# Fitting a minibinder to an ester cyclase

The surface this binder covers is a stretch of β-strands with neighbouring loops and a helix, where aromatic and aliphatic side chains lie among polar and charged ones. It belongs to an ester cyclase from Microbacteriaceae, possibly a single domain of that protein.

Target: MVQTQIHPPALRIMERMLTEGFAAGRTEVVDELCSPDIVEHQFDLAGTGAEALGKLKACMTAVHAAFPDLRFTVEDWTQTGDHDDAAPTIWVRARGAGTNTGPFLGAPTGLPVQFTVFDVARIEEGRIVEHWGVPDRFEVLVRTGRVAAGPR

Starting binder, 69 residues: MRAFYFGDAPSPEEAVAEPRAILEQNGLKPKVETRTFPLPDGGRFVIYRLRFDNDDGRVIDVYLAFRVP

Predicted starting complex, target first:
């Protein structure tokens, strides 16, 4: 069995958002993969429609600038509603890795970072119509020395 | 993958306690809010938000997420 499996279409959409959008900074992917009526629940990106999409594009630009060598690996995923449901929900946990050579929560540090993102999206007709996201900013703060983890 | 990774912590309560303690050790005062989203399979998606103020008045949010039955 091949460990690099065939990813279902909903997972592929999320992979393109991570790799083309956040890692590579190609914000056009937002127009390709998101509904113009999207509902975004991620607190720092929350909103609907064009406002939410604009925030997402700005976030992708900022993340790419901070970590130009950013790469993501999907660590786990699950999809609900994969039979007769018209609108599957995809759940993704992914691991990002890169070098903090651009500004992010402060001046660039030059340090390697790793962090986890958790994304949930409802997909209709090949587009994200609703999204929840959880980036592990705390791990970035610790790995870049902004927060001391103390003696653990 | 311990401090803030969902699915890897011994429990949601324990997972939240550790990042709260780390933030407090850094002189911060995080407030915890929880939101729960029902799943079609009967499970739940639980998000914890640890919100704290910086010295300059900036509000910072740190999140933890868990999928629970």

All structures and reported effects come from computation, with nothing measured. Each round makes substitutions in the incumbent, the best binder so far, and is judged against it. The starting design has no reliably predicted placement on the target.

## Round 1: F6M, L23V, P40L

Problem: How do F6M and P40L in loops, with L23V in the helix, affect the bound state?

Solution: It is predicted to be destabilised, so the starting design stays. These nonpolar exchanges leave the placement uncertain, and there are no dependable contacts to explain the decline.

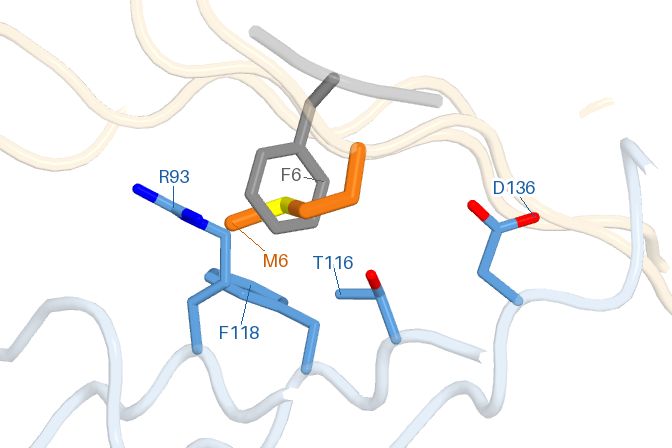
F6M near target R93, T116, F118 and D136, with the old binder laid onto the new pose, the old side chain gray, the new one orange and target residues blue. Throughout, dashed lines are the polar contacts of just the one model drawn; the text follows the consensus of the predictions, so the two can differ.

## Round 2: P19R, A21R, F45L

Problem: After P19R and A21R in the helix and F45L in strand 2, how well does the binder bind?

Solution: Better than before, by prediction, and all three carry forward. A defined pose appears. L45 nestles against target W91, F118 and W132, an aromatic patch suited to a nonpolar side chain. R19 forms a salt bridge with target D136 and leans on F138, while R21 has no consistent partner. Removing a proline may also steady the helix, but no substitution can take the credit alone.

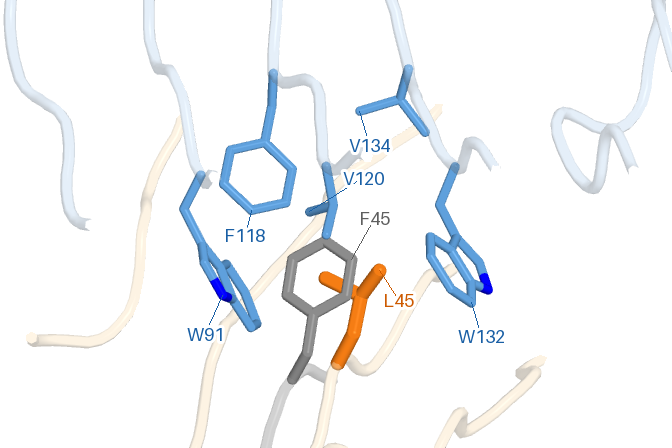
F45L with target W91, F118, V120, W132 and V134.

## Round 3: A3M

Problem: How does the A3M loop variant compare with the incumbent in affinity?

Solution: Its predicted affinity is a close match, and it is not kept. A3 has no lasting target contact, and the longer methionine only grazes target F118. Binder I60 also reaches target L141, without evident benefit.

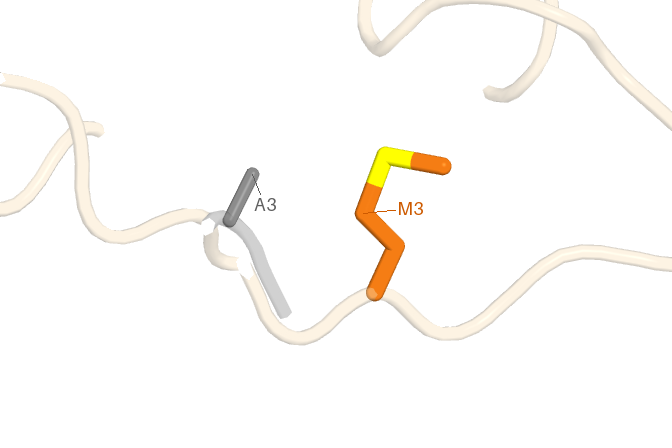
A3M, with the old binder laid onto the new pose and no target residue near enough to draw.

## Round 4: F6V, F37L, L39F

Problem: Will F6V in a loop, with F37L and L39F in strand 1, let the binder engage more strongly?

Solution: No, about as strongly in the model, so the incumbent stands. V6 gives up phenylalanine's contact with target T116 and merely brushes D136. L37 keeps target W132 but loses H41, and F39 meets target W91 as leucine does. Binder R35 gains a hydrogen bond to the target H41 backbone, so losses and gains may cancel.

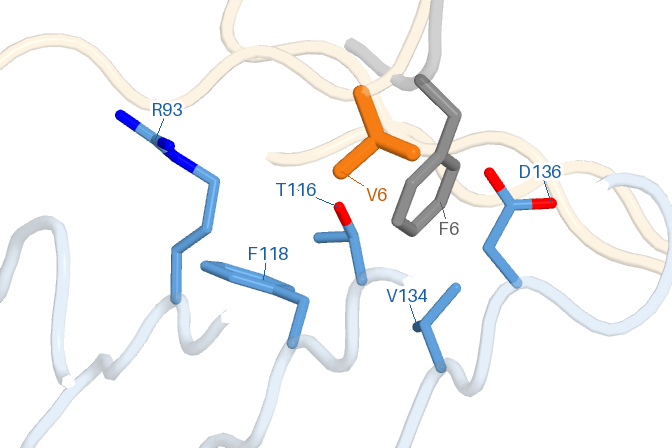
F6V with target T116, F118 and D136.

## Round 5: E33A, R35Q, V62F

Problem: How do E33A and R35Q in strand 1, with V62F in strand 3, alter recognition of the target?

Solution: Predicted recognition worsens, and the set is dropped. In the incumbent, R35 rests on target F43, E33 skims it, and V62 sits against target R137 and F138. The variant has no trustworthy pose. A ring at 62 may crowd the interface, or the shorter side chains may leave F43 less covered.

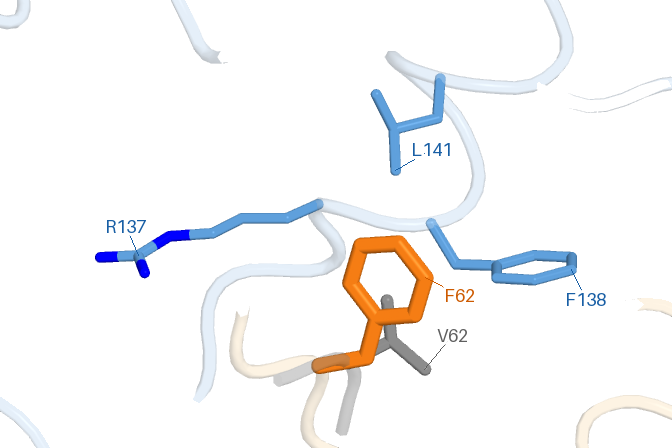
V62F with target R137, F138 and L141.

## Round 6: N26M, V62I, A65Y

Problem: What do N26M in the helix, with V62I and A65Y in strand 3, do to the bound state?

Solution: It is predicted to be greatly destabilised, and the incumbent remains. The pose again becomes uncertain. Methionine cannot reproduce N26's side-chain hydrogen bond to the target A148 backbone, and I62 adds a little bulk beside target R137 and F138. A65 lies against target V134, where a tyrosine plausibly lacks room, though that is untested alone.

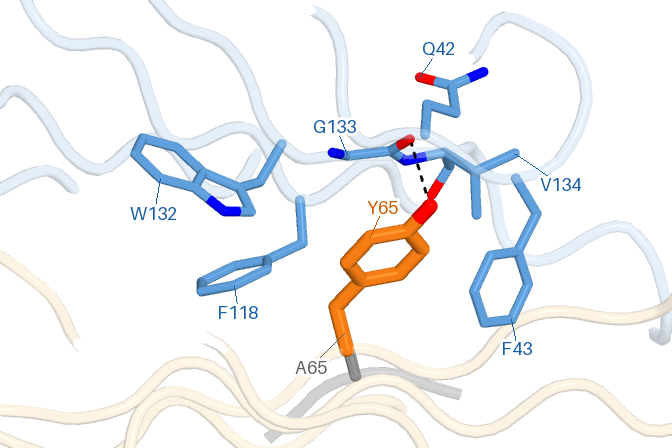
A65Y with target F43, F118, W132 and V134.

## Round 7: F6L

Problem: With F6L in the N-terminal loop, how well does the binder bind?

Solution: About as well as before, the prediction says, so F6 stays. Leucine retains the contact with target T116 and loses that with D136. An aromatic ring appears dispensable here.

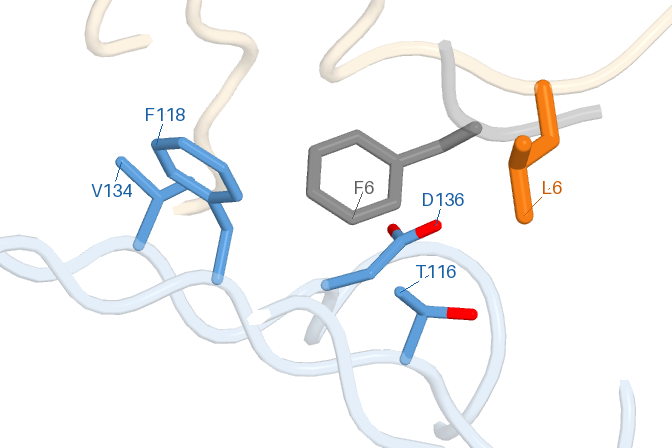
F6L with target T116, F118, V134 and D136.

## Round 8: R67M

Problem: How does the affinity of the R67M variant, altered in strand 3, compare with the incumbent's?

Solution: The computed affinities are similar, and R67 is retained. Both side chains lie against target W91, suggesting that the contact needs no positive charge. Elsewhere, binder R2 gains a salt bridge with target D76 and binder I60 meets target L105 and L141, with no net gain.

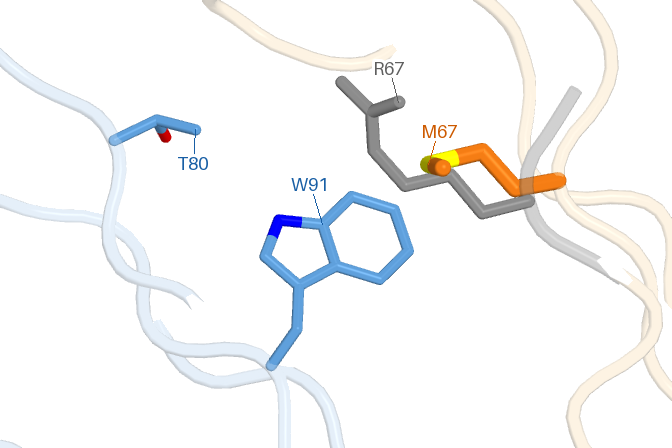
R67M with target T80 and W91.

## Round 9: I22M, P40E, Y63F

Problem: Will I22M in the helix, P40E in a loop and Y63F in strand 3 strengthen engagement?

Solution: No, it is predicted to weaken, and none is kept. M22 preserves the contacts with target F138 and A149, and F63 those with target F43 and V134. E40 loses proline's faint touch on target T89, while binder E33 settles against target F43. These small differences do not explain the decline.

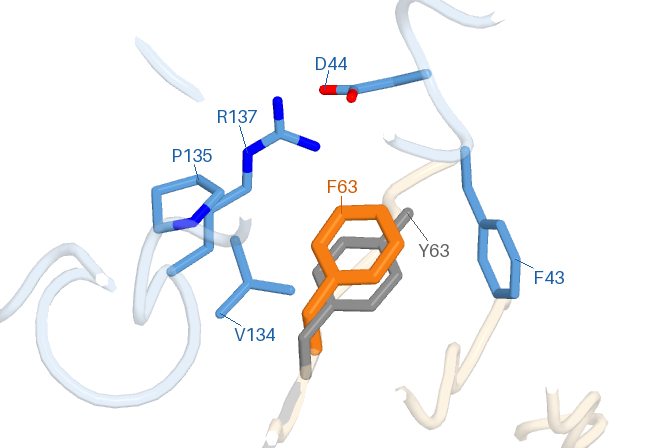
Y63F with target F43, V134 and R137.

## Round 10: F4A

Problem: How does F4A, in the N-terminal loop, change recognition?

Solution: Modelled recognition is essentially unchanged, and F4 stays. Alanine loses the ring's contact with target F118, while binder E33 gains one with target F43. In this pose, the ring seems to contribute little.

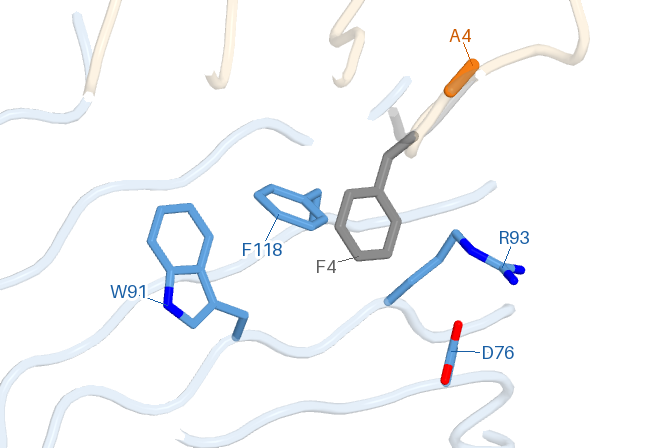
F4A with target D76, W91, R93 and F118.

## Round 11: F4H, F37N, V62I

Problem: What is the impact on the bound state of F4H in the loop and F37N and V62I in the strands?

Solution: Its predicted stability hardly changes, so the incumbent holds. H4 still meets target F118, N37 keeps target W132 but loses H41, and I62 maintains target R137 and F138. Binder F6 loses its contacts, while binder D41 hydrogen-bonds to target T80 and binder F52 and I60 reach target L141. Isoleucine can be accommodated at 62, which points toward N26M or A65Y in round 6.

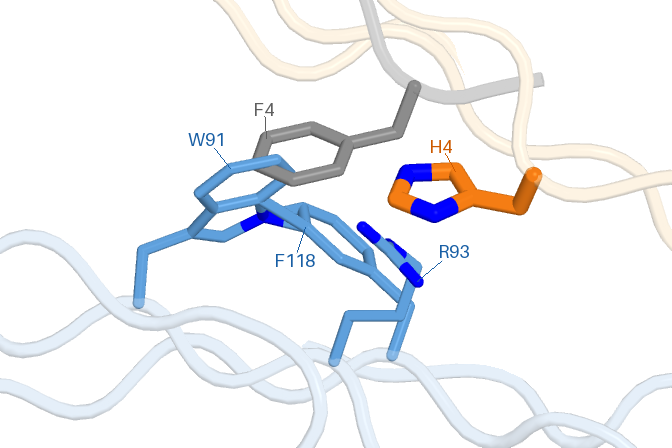
F4H with target W91, R93 and F118, the old binder laid onto the new pose.

## Round 12: N26K, F37Y, R67K

Problem: After N26K in the helix and F37Y and R67K in the strands, how well does the binder bind?

Solution: It is expected to bind about as well, and nothing carries forward. K26 still touches target A148 but loses V147 and the hydrogen bond. Y37 keeps target W132 without H41, and K67 spans target W91 and F118. Other contacts shift, including a new hydrogen bond from binder N54 to the target R146 backbone. N26's hydrogen bond thus seems replaceable, casting more suspicion on A65Y.

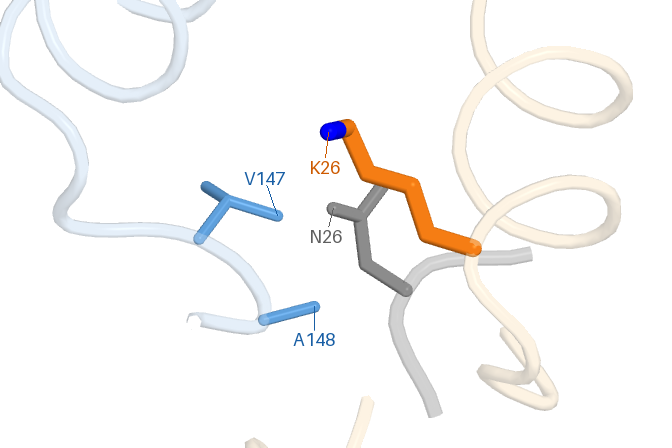
N26K with target V147 and A148.

## Round 13: Y5S, G7P, Y63E

Problem: How does a variant with Y5S and G7P in the loop and Y63E in strand 3 compare in affinity?

Solution: It is predicted to outperform the incumbent and replaces it. S5 comes into light contact with target R93, and P7, like glycine, has no steady partner. E63 keeps target F43 but loses V134. Binder F4 now reaches target T78 and W91, and binder F6 reaches target F118. Proline may stiffen the loop into a better fit, and glutamate may suit nearby target R137, but their shares cannot be separated.

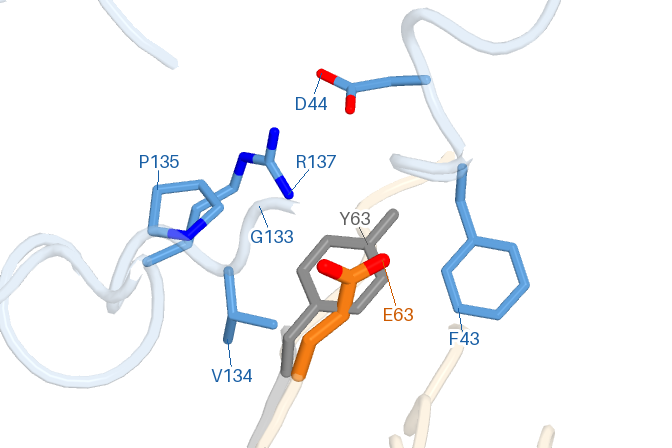
Y63E with target F43, D44, V134 and R137.

## Round 14: L39Q

Problem: Will L39Q in strand 1 let the binder engage more strongly?

Solution: Yes, more strongly in the prediction, and Q39 carries forward. Glutamine stays against target W91 but loses leucine's contact with W132. At the binder's N-terminus, M1 leaves target T78, R2 hydrogen-bonds to the target W77 backbone, and the S5 backbone bonds to target R93. The benefit may come from this resettling, since the local contacts do not account for it.

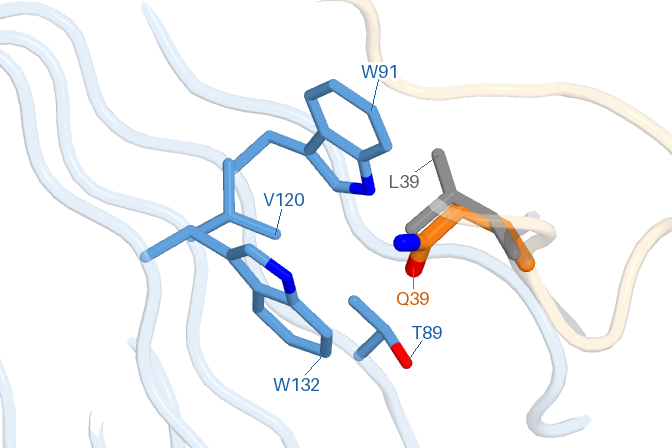
L39Q with target T89, W91, V120 and W132.

## Round 15: P40N, Y48M, V62L

Problem: How do P40N in a loop and Y48M and V62L in the strands alter recognition?

Solution: Predicted recognition worsens sharply, and the set is discarded. N40 gains hydrogen bonds to target T80 and T89, L62 adds target R137 to its F138 contact, and position 48 remains without a partner. Binder R19 regains its salt bridge to target D136. However, binder L45 loses target F118, and binder E63 loses the salt bridge it has by now formed with target R137. Those losses may outweigh the additions.

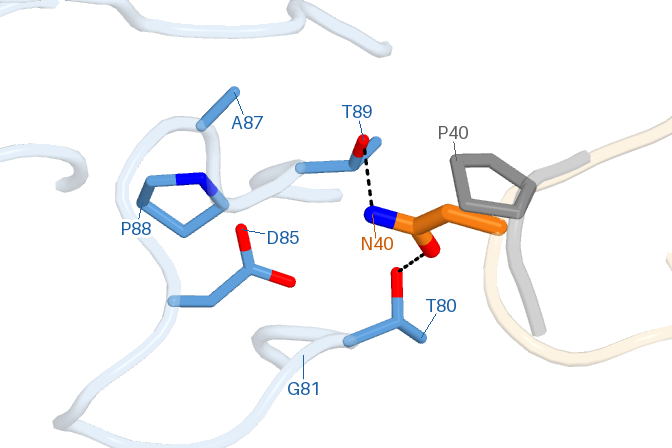
P40N with target T80 and T89.

## Round 16: G43S, R58E, D61L

Problem: How do G43S in strand 2, with R58E and D61L in strand 3, affect the bound state?

Solution: It is predicted to be stabilised, and all three are adopted. L61 keeps the backbone hydrogen bond to target R137 and adds contact with target F43, a ring better suited to leucine than aspartate. S43 just reaches target W91, while E58 gives up arginine's contact with target L105. Binder Q39 meets target W132, and binder E63 no longer sits close to the like-charged target D44. Any of these may contribute.

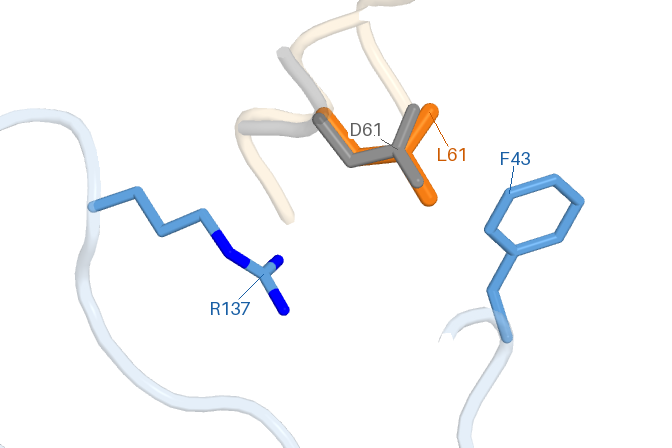
D61L with target F43 and R137.

## What this target wants

The round 16 design is the best overall, with a confidently modelled interface and predicted binding far better than the start's.

Final binder: MRAFSFPDAPSPEEAVAERRRILEQNGLKPKVETRTFPQPDGSRLVIYRLRFDNDDGEVILVELAFRVP

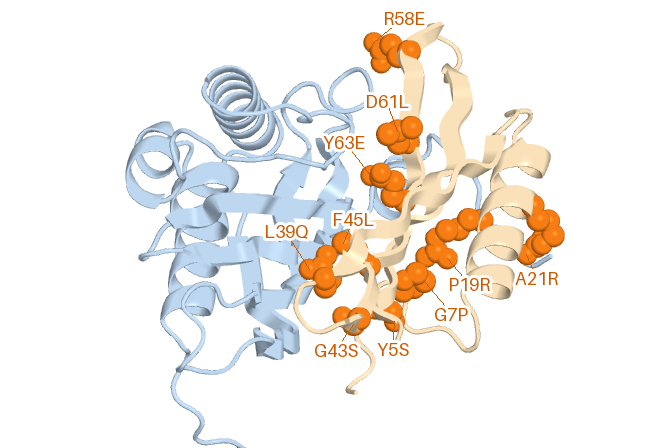
The whole final complex, with the target pale blue, the binder pale orange and side chains that differ from the start as orange spheres.

The predictions favor nonpolar cover for the target's aromatic strands: binder L45 against W91, F118, V120 and W132, with a small A65 against F118 and V134. Binder L61 covers target F43, while binder I22, L23 and V62 gather around target F138. Binder F4 ends up spread across target D76 to T78, W91 to R93 and F118, although it is dispensable in an earlier pose.

Polar contacts complete the modelled interface. Binder R2 pairs with target D76, binder E63 with target R137, and the backbones of binder S5 and L61 bond to target R93 and R137 respectively. Glutamine is favored over leucine at 39, the only improvement traced to a single substitution. Binder positions 6, 37 and 67 tolerate several side chains.

The predictions argue against a bulky ring at 65, phenylalanine or leucine at 62, and replacing P40. Each appears only alongside other substitutions in poorer designs, so these cautions remain inferences.